Scientist: The target is an MmcQ/YjbR family DNA-binding protein from Rhizobiaceae: MISDDLVVIALGMPGARESAHFGKRDFRVGEKVFMTLPEAGRAVLKFTPDQQALVLETDPGLCAPVQGGWGLKGWTSLYFDGADAARVRELIDTAWRNVAPKKLVAASLP
The starting design is an 89-residue minibinder: SAFEKVLKELEEEIKRSEKRWEEVKEEIRKSGLSEEEVEEEIKKKGLEEAHQVIYEIHDIIDENEELSEEEIKELLKWAEKVLKKVFGV

The two are predicted to dock like this:
């Protein structure tokens, strides 16, 4: 996959909009960020710690915790070069569900 | 107020991050790199640090349920402005 594929997926989420911070593209619902594109081949997704732990177990080599100080709570790097498109879509959907208003999430139910 | 409490928490987080950032810059200056390489490494690392801090700030803001969207926007705008100055981004 390439970054343009992820952009299409992210902007397809209900209420999603593109913005930026520090000159890097990000994707929000309202003011809440669910995905950033800090560099080529890597996205960052807003996960809970439980979601991060699960994806690290189920998809070895696909994701890693964002490096940094103590207090980061589930922000997760996704290495999307050569990744399965259906899986990447599921991960972006998960991140979107963490920031979208509950009414909007409920309307988009599985 | 919830806004003032969150603002104080953000200020403390940025202050801790600024102290950490000064230590990182000092280590880069001592690394044996040329002056040009030091400048480039500081620029690269500053952007990385600013991203980590902004993620922490979003976590702090997102945990508070009493903030309005306008208060959140104001806090984020303020925080990004401050982080740009601190990290030189």
């Amino acid at each position: 996959m390439i970054s343009d594929d992820l952009v299409v997926i992210a902007l397809g989420m209900p209420g999603a909009r593109e913005s930026a911070h520090f000159g890097k593209r990000d994707f929000r619902v309202g003011e809440k960020v669910f995905m950033t594109l800090p560099e080529a081949g890597r996205a960052v997704l807003k996960f809970t710690p439980d979601q991060q732990a699960l994806v690290l177990e189920t998809d070895p080599g696909l994701c890693a915790p964002v490096q940094g100080g103590w207090g980061l709570k589930g922000w997760t790097s996704l290495y999307f070069d050569g990744a399965d498109a259906a899986r990447v879509r599921e991960l972006i959907d998960t991140a979107w569900r963490n920031v979208a208003p509950k009414k909007l999430v409920a309307a988009s139910l599985p | 107020s919830a806004f003032e409490k969150v603002l104080k928490e953000l200020e403390e987080e940025i202050k801790r991050s600024e102290k950490r950032w000064e230590e990182v810059k000092e280590e880069i200056r001592k690394s044996g790199l040329s002056e040009e390489e030091v400048e480039e490494e500081i620029k690269k690392k500053g952007l990385e640090e600013a991203h980590q801090v902004i993620y922490e700030i979003h976590d702090i803001i997102d945990e508070n349920e009493e903030l309005s969207e306008e208060e959140i926007k104001e806090l984020l705008k303020w925080a990004e402005k401050v982080l740009k100055k601190v990290f030189g981004v």
Where do they meet?

Colleague: Binder helix 2 supplies most contacts. Its Y55 hydrogen-bonds to target T36, and its D59 forms a salt bridge with target K46. Side chains from binder helices 2 and 3 surround target F22. Every structure and outcome here is a computational prediction about the interface, with nothing measured.

Scientist: Does D59K with K77R in the binder reduce binding?

Colleague: No, predicted binding increases greatly. Binder K59 rests against target K73, giving up aspartate's bonds to target K46, K73 and W75. Binder Y55 leaves its hydrogen bond with target T36 and now has one with target D26. Binder position 77 has no stable contact either way, so the gain has no obvious source. This variant becomes the parent sequence.

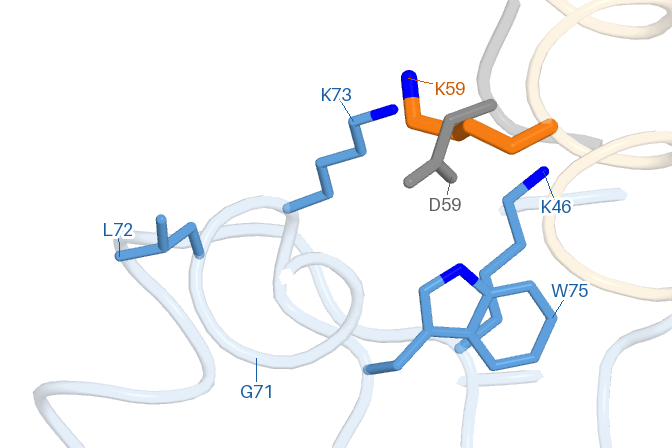
Binder D59K near target K46, K73 and W75, with the old side chain gray, the new one orange and target residues blue. These views use one predicted model apiece and draw its polar contacts as dashes; the discussion ignores those that don't recur across predictions.

Scientist: Should E27K with V89I go into affinity maturation?

Colleague: Optional; predicted binding seems unaffected. Binder position 27 stays off the interface, and isoleucine at the binder's tail touches target F22 just as valine does. The parent sequence stays.

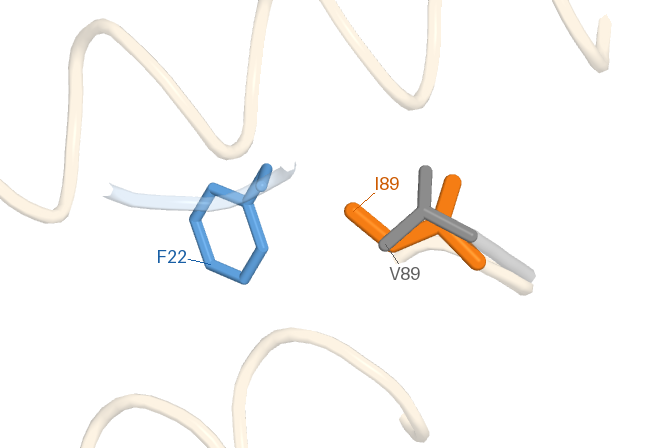
Binder V89I beside target F22.

Scientist: Would A50L, L76K and L83F together be preferred over the parent sequence?

Colleague: No, the parent is predicted to bind far better, and the variant has no reliable placement. In the parent, binder A50 and L83 touch target F22, and binder L76 touches target E31. Enlarging two side chains around one ring may crowd it, though the lysine could also be responsible.

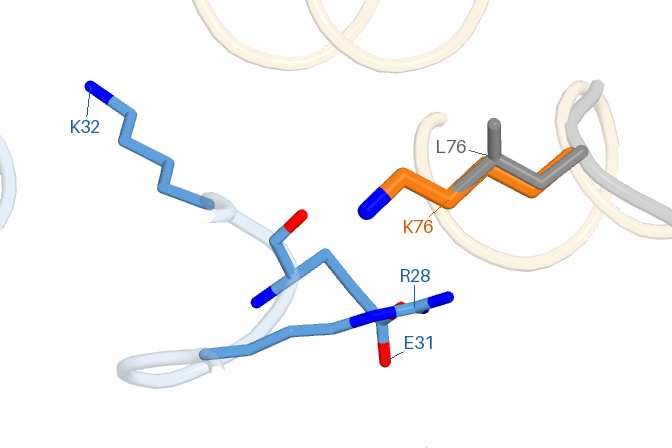
Binder L76K, overlaid on the parent pose, near target R28, E31 and K32.

Scientist: Does H51F with V89L represent an improvement?

Colleague: No, a predicted regression. Binder F51 keeps target K24 and exchanges target P38 for target F22, T36 and W70, while binder L89 still touches target F22. However, binder Y55 switches its hydrogen bond from target D26 to T36. The larger ring may disturb the tyrosine one helical turn away.

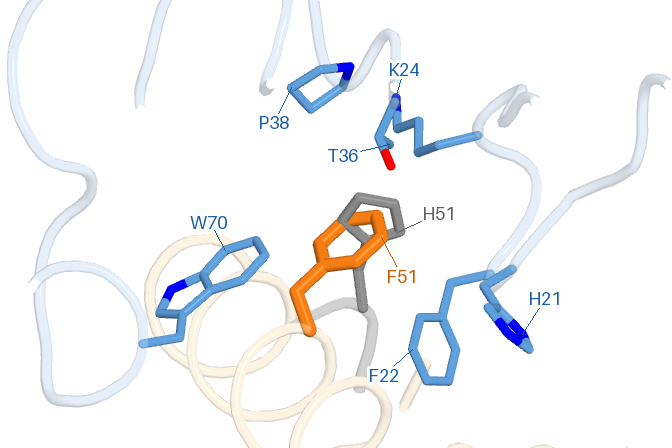
Binder H51F among target F22, K24, T36 and W70.

Scientist: Describe the change in predicted affinity from L47F, K73L and L76I.

Colleague: Predicted affinity falls sharply, with no dependable bound arrangement. In the parent, binder L47 lies against target K24, and binder K73 and L76 against target E31. Losing a positive charge near that glutamate might hurt, but both patches change at once.

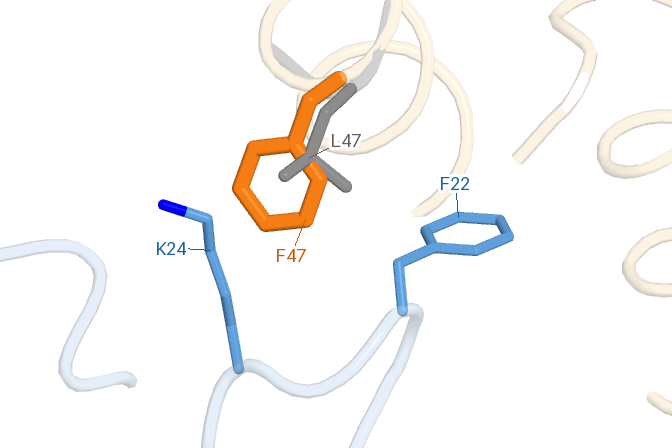
Binder L47F, overlaid on the parent pose, near target F22 and K24.

Scientist: Does L47F with D62L reduce binding?

Colleague: Yes, predicted binding drops greatly, and the docking is uncertain. Leucine cannot preserve the salt bridge from binder D62 to target K46. Both variants carrying L47F fare badly, which casts suspicion on that ring without isolating it.

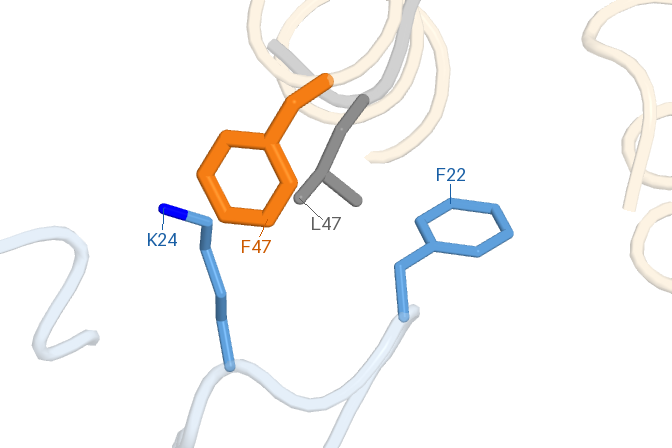
Binder L47F beside target F22 and K24, with this variant superimposed on the parent pose.

Scientist: Should Q52Y with H58Y go into affinity maturation?

Colleague: No; the pair seems to undermine predicted binding severely. In the parent, binder Q52 touches target W70, while binder H58 hydrogen-bonds to target H21 and touches target V33. Tyrosines may be too bulky here, but there is no trustworthy complex to confirm that.

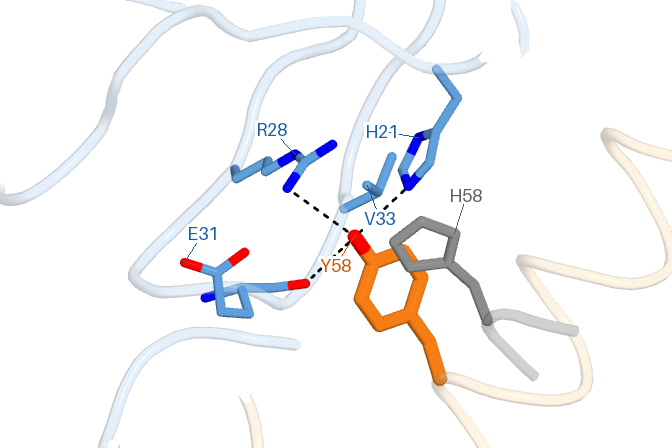
Binder H58Y near target H21, R28, E31 and V33.

Scientist: Would L47E with H51D be preferred over the parent sequence?

Colleague: No, the parent binds far better in the predictions. Binder D51 gains a salt bridge with target K24 and a hydrogen bond to target H21, but binder E47 only grazes that lysine, and binder Y55 loses target H21 and D26. A new charge pair apparently cannot make up for this, perhaps because carboxylates are costly to remove from water.

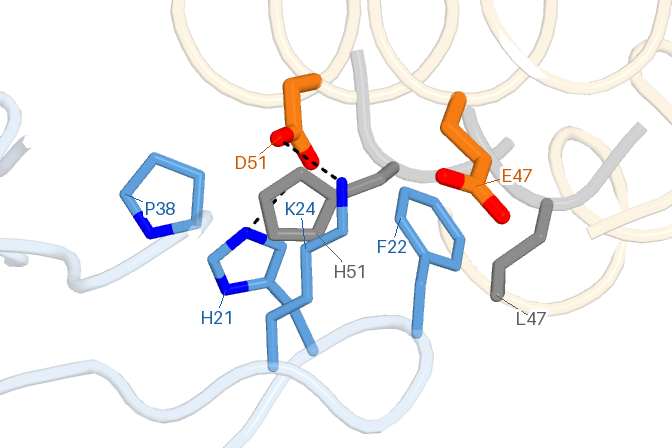
Binder H51D and L47E near target H21, F22, K24 and P38.

Scientist: Do Y55R, E56D and L83V together represent an improvement?

Colleague: No, a large predicted regression, without a credible pose. In the parent, binder Y55 nestles among target H21, D26, V33, T36 and W70, a space that flexible arginine may fill poorly. The other substitutions shorten side chains that reach target W70 and F22, so any of the three could contribute.

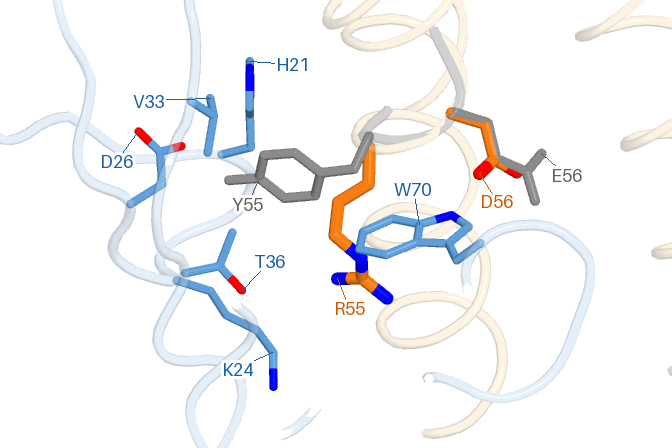
Binder Y55R and E56D, overlaid on the parent pose, near target H21, D26, V33 and W70.

Scientist: What happens to predicted affinity with E9K, S34G and H51W?

Colleague: Predicted affinity falls steeply, and the binder docks differently. Binder W51 has no stable contact, whereas histidine touches target K24 and P38. Binder G34, in a loop, brushes target H21, V33 and W75, and binder position 9 remains off the interface. Tryptophan may be too large for the parent arrangement, though glycine could also loosen the loop.

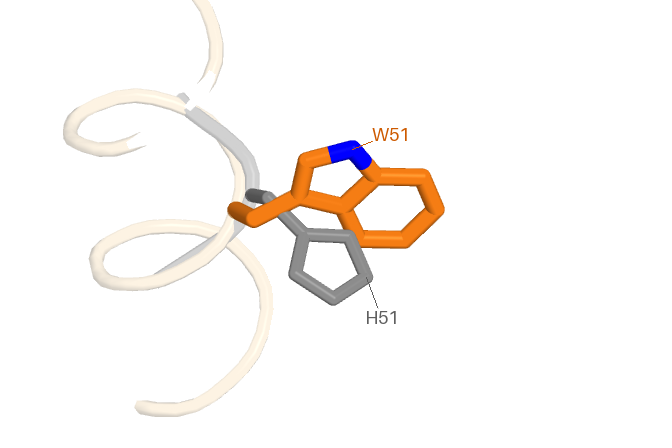
Binder H51W, with the parent laid onto the new pose and no target residue close enough to draw.

Scientist: Does H51E with L83I reduce binding?

Colleague: Yes, predicted binding is much weaker, and no convincing complex emerges. As with H51D, an acid at binder position 51 brings no evident benefit despite nearby target K24. The different branching of isoleucine at binder position 83 could also spoil the fit against target F22.

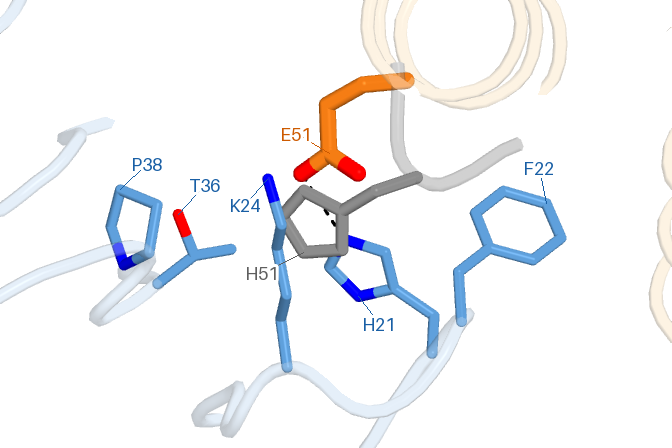
Binder H51E near target H21, F22, K24 and P38.

Scientist: Should Y55S with K73N go into affinity maturation?

Colleague: No; predicted binding suffers badly, and the binder's placement is unresolved. Serine keeps a hydroxyl but probably cannot reach target D26 or replace the ring's packing. Asparagine also shortens and neutralizes binder K73, which lies against target E31 in the parent.

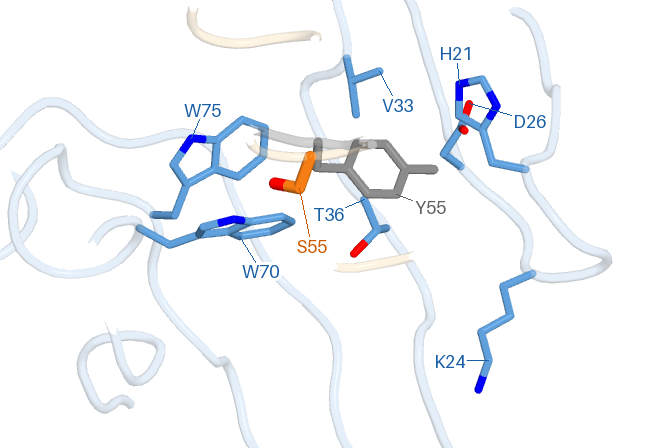
Binder Y55S, overlaid on the parent pose, near target H21, D26, V33 and W70.

Scientist: Would Q52M, E56D and L83M be preferred over the parent sequence?

Colleague: No, the parent is expected to bind far better. Binder M52 and D56 still touch target W70, the methionine adds target V66, and binder M83 retains target F22. Those contacts explain little. Binder Y55, however, loses target H21 and D26, suggesting an indirect cost.

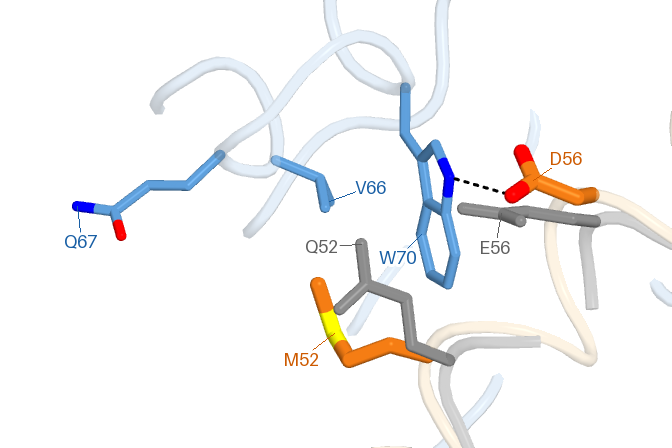
Binder Q52M and E56D near target V66, Q67 and W70.

Scientist: Does K59D with K81E represent an improvement?

Colleague: Yes, a predicted improvement, and both enter the parent sequence. Where lysine only touches target K73, binder D59 also recovers the salt bridge with target K46 and the hydrogen bond to target W75. Binder Y55 gains that tryptophan too. An acid plausibly suits this lysine-rich patch, although binder E81 might help without touching the target. The earlier gain therefore seems not to require D59K, which points toward K77R.

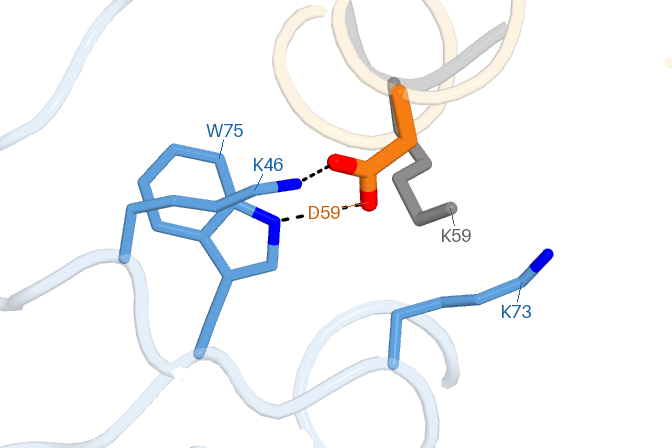
Binder K59D near target K46, K73 and W75.

Scientist: Describe the change in predicted affinity from E36K with E69R.

Colleague: Predicted affinity falls a long way. Binder R69 turns a likely repulsion from target E31 into a salt bridge, but sits near positive target R17. Binder position 36 has no lasting contact either way. Binder Y55 also loses packing against target D26, and binder E56 its hydrogen bond to the target W70 backbone. Fixing one charge mismatch may simply create another.

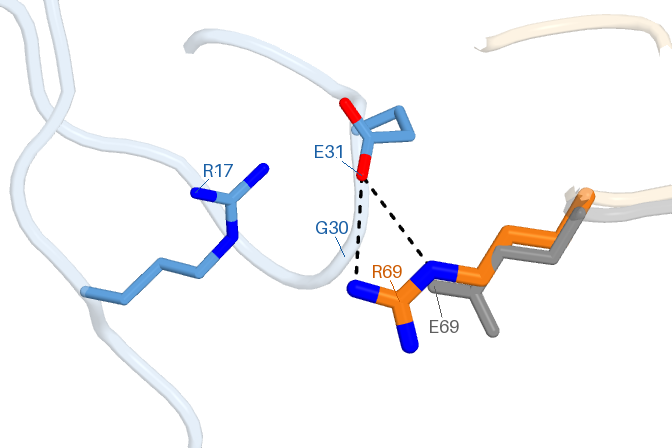
Binder E69R near target R17, G30 and E31.

Scientist: Do E23K, H51L and V82E reduce binding?

Colleague: No, they increase predicted binding, and all three join the parent sequence. Binder L51 keeps histidine's contact with target K24 and adds target F22. Leucine may supply nonpolar surface without the disturbance that larger rings seem to cause. Binder positions 23 and 82 stay off the interface, but their indirect effects cannot be excluded.

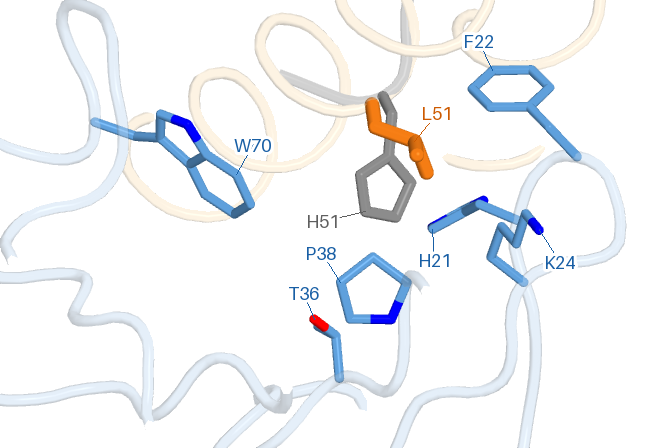
Binder H51L near target H21, F22 and K24.

Scientist: Should Y55D with D62Q go into affinity maturation?

Colleague: No; predicted binding is far weaker, and the pose shifts. Binder D55 keeps target V33 and W75 and hydrogen-bonds to target T36, but loses target H21, D26 and W70. Binder Q62 adds target E31 to its contact with target K32, while binder E56 loses its bonds to the target backbone. Removing the ring and placing an acid near target D26 are plausible causes.

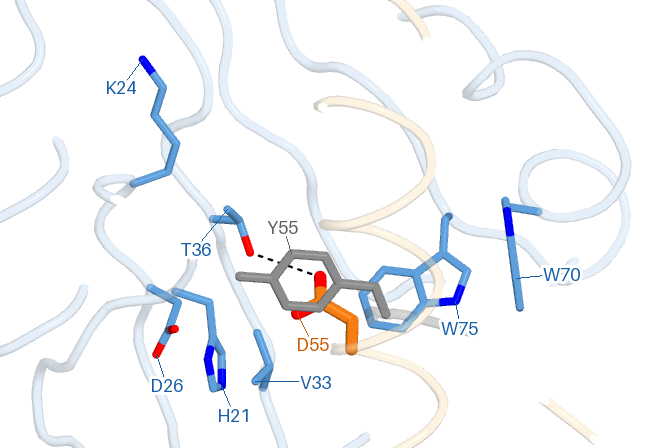
Binder Y55D among target D26, V33, T36 and W75.

Scientist: Which design is best overall?

Colleague: The one carrying E23K, H51L, K77R, K81E and V82E, with binder D59 restored. Its modelled interface is confident, and it is predicted to bind far better than the start: SAFEKVLKELEEEIKRSEKRWEKVKEEIRKSGLSEEEVEEEIKKKGLEEALQVIYEIHDIIDENEELSEEEIKELLRWAEEELKKVFGV

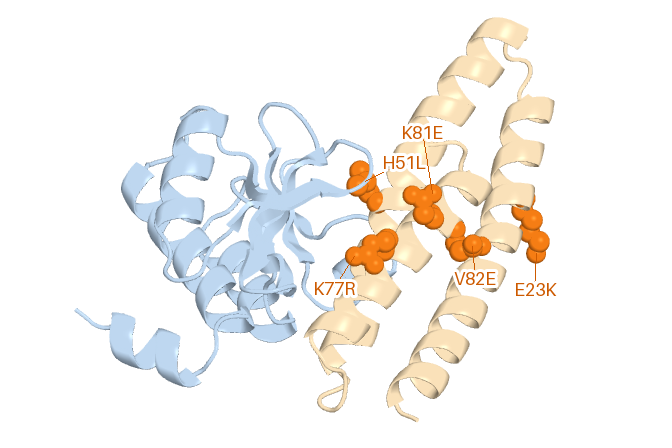
The final complex, with the target pale blue, the binder pale orange and side chains that differ from the start as orange spheres.

Scientist: What does this target want from a binder?

Colleague: The predictions favor tyrosine at binder position 55, hydrogen-bonded to target D26 and packed among target H21, V33, T36, W70 and W75. Along the same helix, they favor binder D59 facing target K46 and W75, binder H58 bonding to target H21, and binder Q52 and E56 against target W70, with the glutamate reaching its backbone.

Around target F22, they favor small to medium nonpolar side chains: binder A50, L51, I54 and L83, with valine or isoleucine at 89. Binder I72, K73 and L76 cover target E31.

Because the substitutions come in groups, individual rules remain inferences. Still, the predictions argue against acids or large aromatics at binder position 51, extra bulk around target F22, and new charge pairs that ignore their neighbors. Most consistently, they disfavor replacing binder Y55 or pulling it away from target D26.